Target, a dinitrogenase iron-molybdenum cofactor biosynthesis domain-containing protein from Labilibaculum: MNHPKIIFAFAVSDSNKFEAKHFGDVDKYLIYEYCNESFNLLSHQTNTSKDLDEKQLNESIEKGNSIVKLLTDHKVQVLVSLQFGQNIKMINKHFIPVAIHDPNTEEIFKILLKNMKWIIDELEINPPEFRLFSINTGVLKSSIK

Starting binder, a 64-residue minibinder: SPNFTPEQLKIIESMADLMQFYSPETVERGFKKLMEKKGITPEKQVEIHKQAIELDLQRKKEQQ

Backbone model:
């Protein structure tokens, strides 16, 4: 494949800024497509699961986590957020999690573009559980145990 | 030692699953109304919540 397409979900506030909330607690998701060394916004997805109403809770009890289904339905491969829960075992079976520490969105795009090879390589390896990546002080790193 | 019904065990597991995406406060708030509607006593609700937190913590340790 000469031009891989990779779908990212960015967990942001209503003002399109990363915020210090867990991935499920945020206001919305920005769905971006990476292709040809650039990001293109595909959609805005309001997080209607933010408040965990009774219908969503009953569905979670019977069918599993609705956020995984939402993201999978949008072909999302990579999650970018300031926070994830303490346990990411279900998340990294489906998605590459990228934890950020600097909320500057423009800088995050630059760092991801510079280091996209690491994300492409992880997707090509397609392990049973993806590595957690982090961006701290302008550097993309993978987690070690 | 506390005993949980099959329904309560499903609630515990669902709470722990949701803690991967949501803060503990969000999960607790969402399930409080559900458990009250199901007639689960406040004392049992506390036990269920504690067990869900313990399950979440155990799953984190297993990732290592």
């Amino acid at each position: 494949m000469n031009h891989p397409k990779i779908i990212f979900a960015f967990a942001v506030s209503d003002s399109n800024k990363f915020e210090a909330k867990h991935f499920g607690d945020v206001d919305k998701y920005l769905i971006y497509e990476y292709c040809n060394e650039s990001f293109n916004l595909l959609s805005h997805q309001t997080n209607t699961s933010k408040d965990l109403d009774e219908k969503q809770l009953n569905e979670s009890i019977e069918k599993g986590n609705s956020i995984v289904k939402l993201l999978t339905d949008h072909k999302v491969q990579v999650l970018v957020s300031l926070q994830f829960g303490q346990n990411i075992k279900m998340i990294n079976k489906h998605f590459i999690p990228v934890a950020i520490h600097d909320p500057n969105t423009e800088e995050i795009f630059k760092i991801l573009l510079k280091n996209m090879k690491w994300i492409i390589d992880e997707l090509e390896i397609n392990p049973p559980e993806f590595r957690l990546f982090s961006i701290n002080t302008g550097v993309l790193k993978s987690s070690i145990k | 030692s506390p005993n949980f019904t099959p329904e309560q065990l499903k609630i515990i597991e669902s709470m722990a699953d949701l803690m991967q995406f949501y803060s503990p406060e969000t999960v607790e708030r969402g399930f409080k109304k559900l458990m009250e509607k199901k007639g689960i006593t406040p004392e049992k609700q506390v036990e269920i919540h504690k067990q869900a937190i313990e399950l979440d913590l155990q799953r984190k340790k297993e990732q290592q």

The site is largely helical. Binder F21, in helix 1, lies against target F23, I67, V68 and I91, while the following loop meets target G24, D25 and L52. Binder helix 2 faces target E54 and L57, and helix 3 reaches the target loop around Q86 and N87.

All structures and outcomes here are computed predictions, not experimental measurements. Each step is compared with the parent, the best design so far.

## Step 1: K37N

What does K37N do in helix 2?

Result: Predicted affinity is essentially unchanged, and the parent stays. Lysine's salt bridge with target E54 becomes a hydrogen bond from asparagine, suggesting that a neutral polar partner serves about as well.

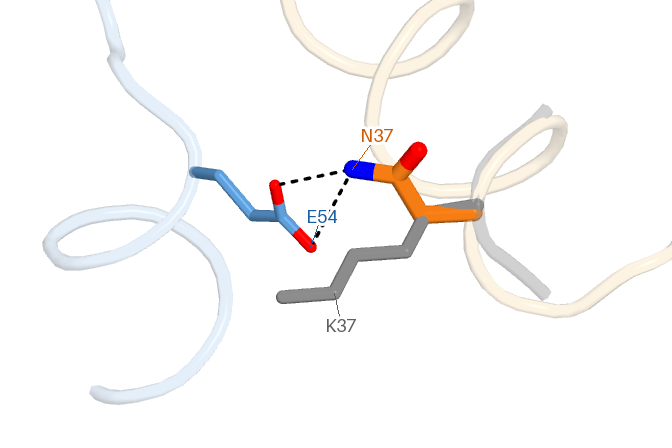
K37N beside target E54, with the old side chain gray, the new one orange and target residues blue. Throughout, dashed lines are the polar contacts of just the one model drawn; only those that persist from model to model count as bonds in the text.

## Step 2: Y22Q, S23N, K37I

What follows from Y22Q and S23N in the loop, with K37I in helix 2?

Result: Predicted affinity decreases, and no reliable pose emerges. In the parent, Y22 rests against target G24, K50, L52 and I67 and hydrogen-bonds to the target's S49 backbone. Glutamine lacks that broad ring, and isoleucine cannot pair with target E54, but the effects cannot be separated.

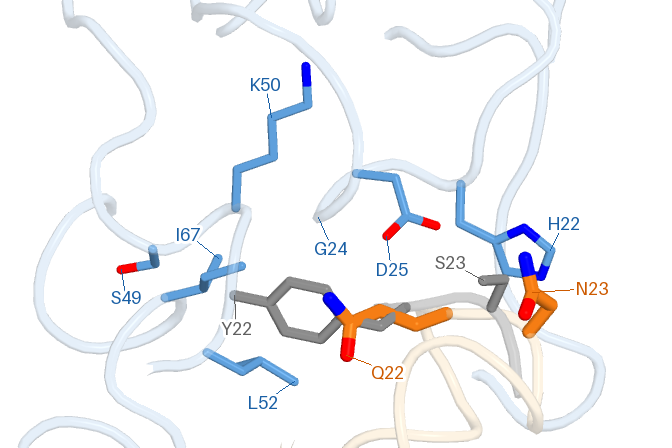
Y22Q and S23N overlaid on the parent's pose, near target D25, S49 and L52.

## Step 3: A16V

How does the binder fare with A16V in helix 1?

Result: Predicted affinity increases greatly, and this becomes the parent. Alanine has no steady target contact, and valine only grazes target N87. Elsewhere, binder Q20 gains packing on target I88, and binder D56 a hydrogen bond to target Q86. Valine's bulk may settle the binder against this loop, since its own contact explains little.

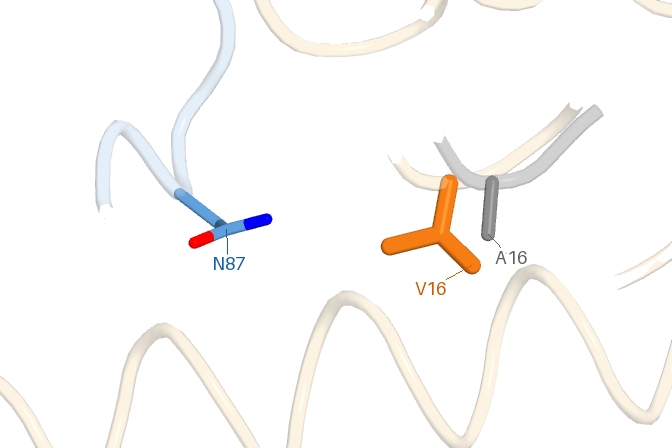
A16V beside target N87.

## Step 4: K60M

What happens with K60M in helix 3?

Result: Predicted affinity decreases. Lysine lies against target Q86 and N87, whereas methionine keeps only Q86, and the new contacts of binder Q20 and D56 disappear. A long, charged side chain may suit this polar loop better.

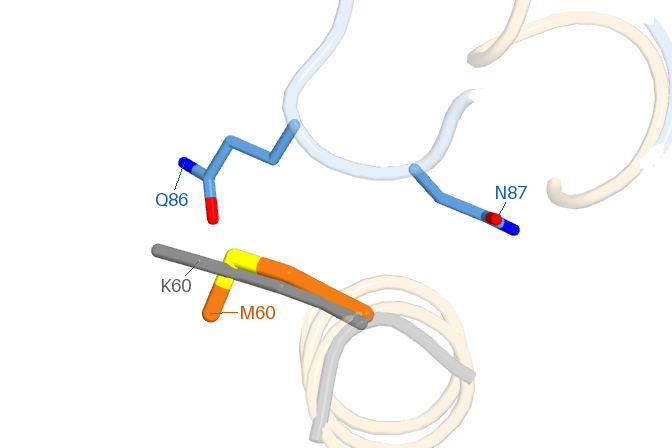
K60M with target Q86 and N87.

## Step 5: L18P

What is the effect of L18P in helix 1?

Result: There is a large decrease in predicted affinity, with no dependable pose. Leucine sits against target L52 and S60. Proline shortens that reach and lacks the backbone NH a helix needs, so it probably also distorts the approach to binder F21.

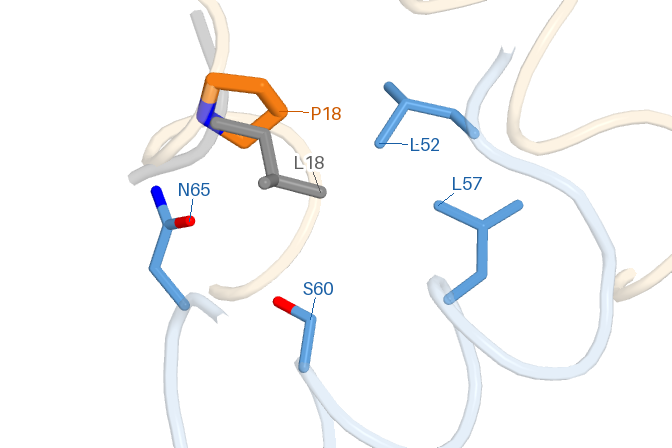
L18P overlaid on the parent's pose, near target L52, L57, S60 and N65.

## Step 6: R59H, Q63M, Q64L

What do R59H, Q63M and Q64L do at the binder's C-terminal end?

Result: Predicted affinity decreases sharply. Histidine keeps arginine's contact with target N87 and adds a hydrogen bond, but methionine loses glutamine's bond to the target's I88 backbone. Position 64 has no steady contact either way. Farther off, binder K10 and S14 lose their contacts with target S60 and I61. No substitution can be singled out.

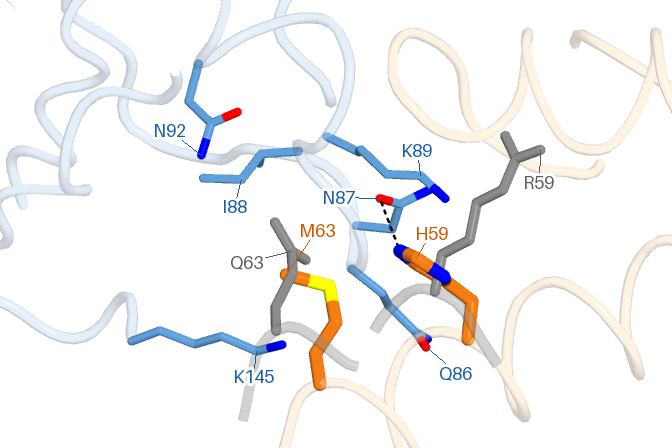
R59H and Q63M near target N87, I88 and K89.

## Step 7: F21S, Y22L, S23H

What comes of F21S, Y22L and S23H, where helix 1 meets the loop?

Result: Predicted affinity decreases steeply, and the binder cannot be placed with confidence. The parent's F21 nestles among hydrophobic target residues, Y22 covers the neighboring surface, and S23 makes a backbone-mediated hydrogen bond with target D25. Removing both aromatic rings is a plausible cause, though untested apart from S23H.

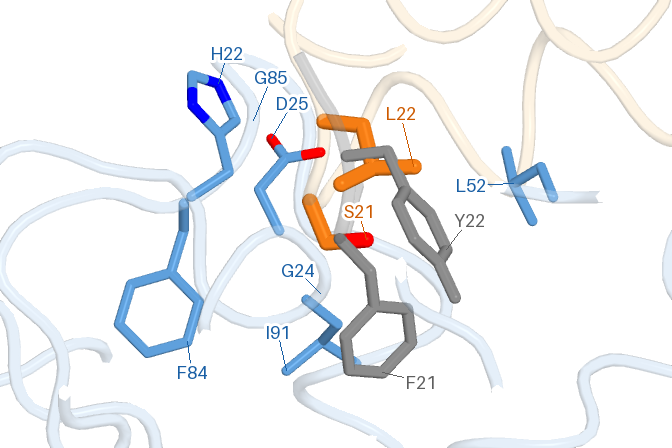
F21S and Y22L overlaid on the parent's pose, near target G24, L52 and I91.

## Step 8: E62Q

How does E62Q in helix 3 compare?

Result: Predicted affinity holds about level, so the parent is kept. Glutamate and glutamine both merely brush target K89, suggesting that this charge contributes little. Binder Q63 gains hydrogen bonds to the target backbone without evident benefit.

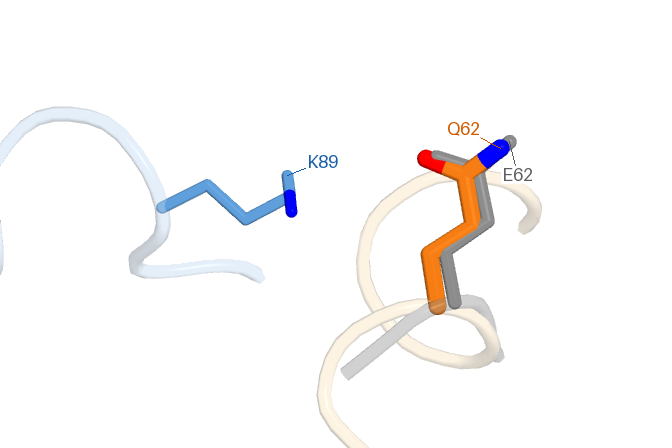
E62Q beside target K89.

## Step 9: F21T

What does F21T do on its own?

Result: A large decrease in predicted affinity follows, and no convincing pose remains. Phenylalanine packs against target F23, I67, V68, M90 and I91, while its backbone hydrogen-bonds to that of target F23 and G24. Threonine is probably too small and polar to fill this pocket and hold the backbones together.

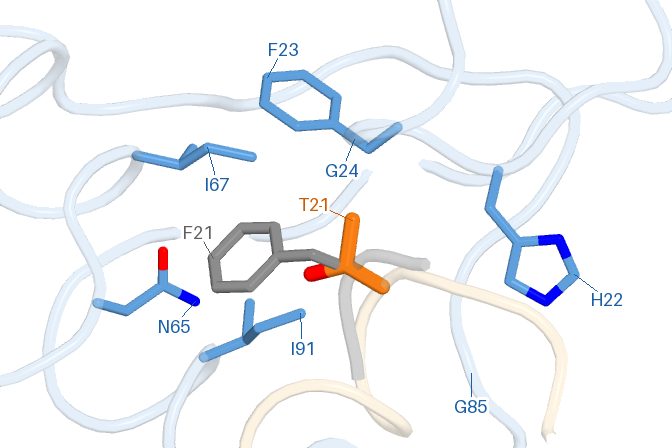
F21T overlaid on the parent's pose, near target F23, G24, I67 and I91.

## Step 10: K60D

What happens with K60D in helix 3?

Result: Predicted affinity decreases greatly. Like methionine, aspartate touches target Q86 but loses N87, and here binder K10 and S14 also let go of target S60 and I61. Lysine's reach and positive charge may both help, and aspartate offers neither.

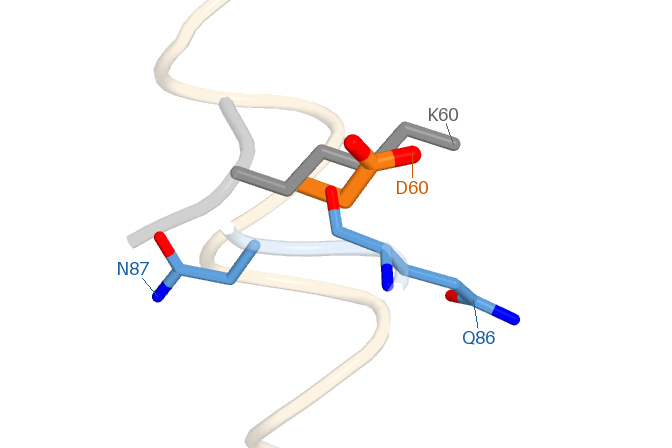
K60D with target Q86 and N87.

## Step 11: K38A

What is the effect of K38A in helix 2?

Result: Predicted affinity decreases by a wide margin. Lysine only skims target N58, and alanine makes no steady contact. Binder K10 and S14 again lose their contacts, hinting at a shifted pose, but the small local change does not explain so large a drop.

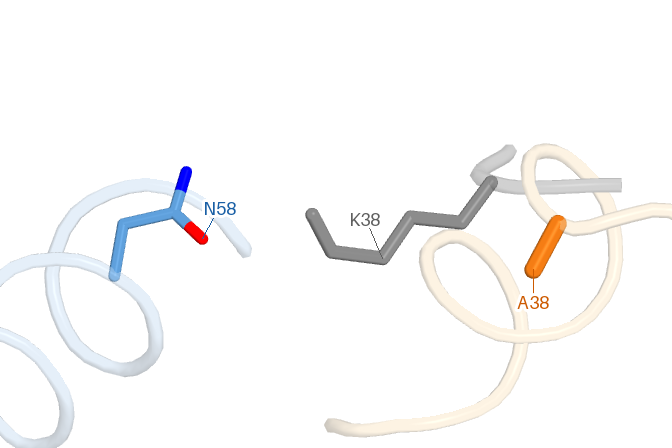
K38A beside target N58.

## Step 12: T26I

How does the binder fare with T26I in helix 2?

Result: The decrease in predicted affinity is large, and the pose becomes uncertain. Threonine hydrogen-bonds to target D25 while touching target L52. Isoleucine has no hydroxyl, and probably crowds the aspartate with a nonpolar group.

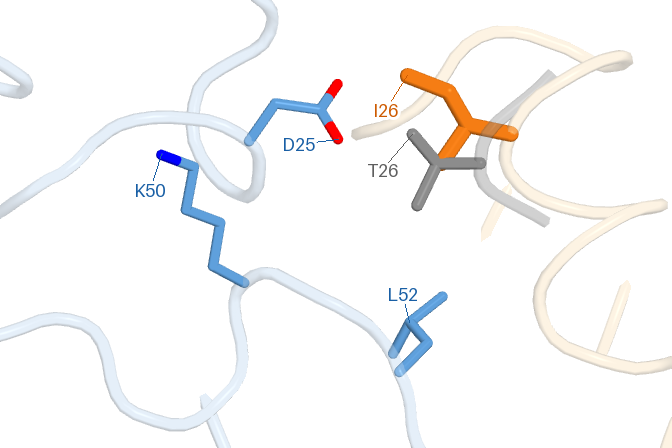
T26I overlaid on the parent's pose, near target D25, K50 and L52.

## Step 13: Q20S, K37N, K60M

What comes of combining Q20S, K37N and K60M, one in each helix?

Result: Predicted affinity increases, and all three carry forward. Serine keeps glutamine's backbone pairing with target G85 and adds hydrogen bonds to target N87, as does the backbone of binder V16. N37 hydrogen-bonds to target E54, and M60 touches target Q86. Binder S14 loses its contacts, so these appear dispensable here.

Separately, K37N is neutral and K60M unfavorable in the predictions. A compact serine may fit the target loop more closely, but Q20S is never tested alone, so the gain belongs to the combination.

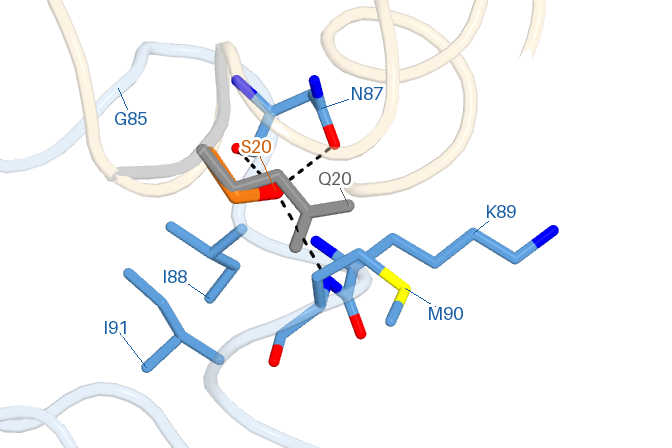
Q20S with target G85, N87, I88, K89, M90 and I91.

## Step 14: K10E

What does the charge reversal K10E do in helix 1?

Result: Predicted affinity barely moves, and the parent stays. Lysine rests on target I61, while glutamate scarcely reaches it. With an uncharged partner, this peripheral position seems indifferent to the sign of the charge.

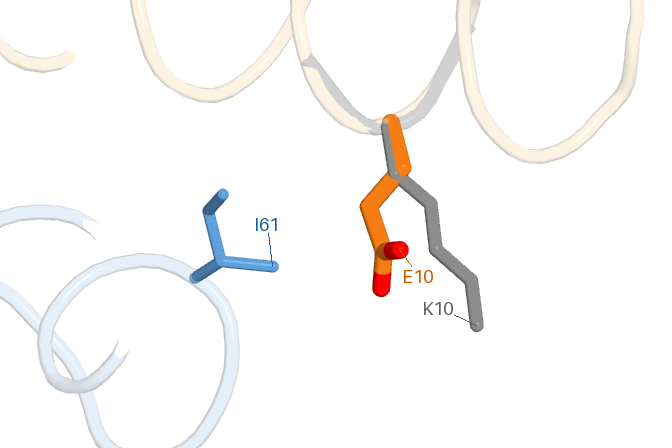
K10E beside target I61.

## Step 15: H49F

What happens with H49F in helix 3?

Result: Predicted affinity increases, giving a new parent. Neither residue touches the target steadily, so the contacts offer no explanation. Phenylalanine might improve packing within the binder, but that is conjecture.

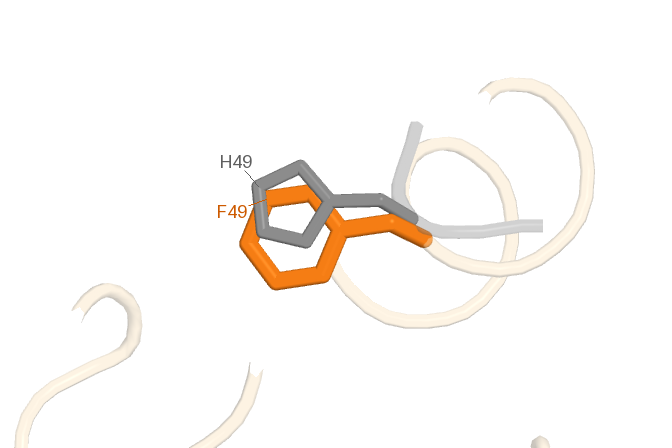
H49F, with no target residue close enough to be drawn.

## Step 16: L18A

What is the effect of L18A in helix 1?

Result: Predicted affinity decreases. Leucine now lies against target N65, a contact alanine loses. Since alanine suits helices, leucine's bulk probably matters in itself, with proline's larger penalty reflecting added backbone strain.

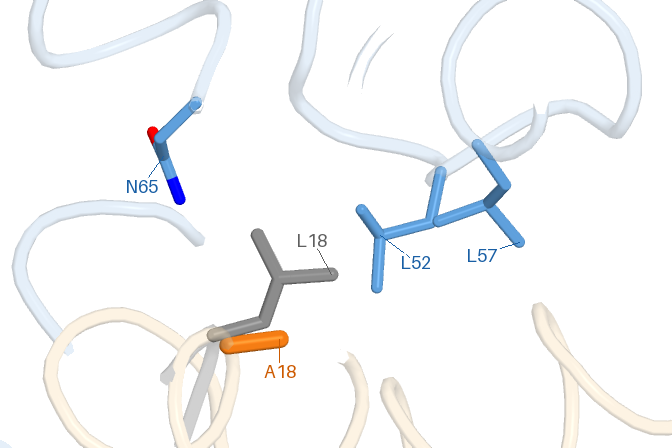
L18A near target L52, L57 and N65.

## The best design

The best design comes from step 15 and carries A16V, Q20S, K37N, H49F and K60M. Its predicted affinity is far higher than the starting binder's, and its interface is modelled with confidence.

Final binder: SPNFTPEQLKIIESMVDLMSFYSPETVERGFKKLMENKGITPEKQVEIFKQAIELDLQRMKEQQ

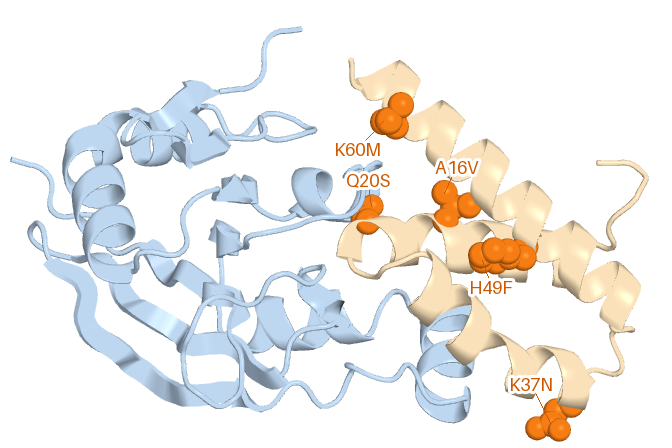
The final complex, with the target pale blue, the binder pale orange and side chains that differ from the start as orange spheres.

## What this target wants

The predictions favor a large hydrophobic ring at binder position 21, filling the pocket of target F23, I67, V68, M90 and I91. Around it, they favor leucine's bulk at 18 and a hydroxyl at 26 for target D25. Binder Y22 and S23 also carry the interface, though they are only tested in groups.

Along target G85 to I91, the favored design offers valine at 16, serine at 20 and hydrogen bonds from D56 and Q63. Lysine is preferred at 60 in single comparisons, with methionine accepted in combination. Either lysine or asparagine suits 37, opposite target E54, and the charge changes at 10 and 62 matter little. K38 and F49 are favored for reasons the contacts leave unclear.

The predictions argue against small polar residues at 21, proline or alanine at 18, isoleucine at 26, alanine at 38 and aspartate at 60.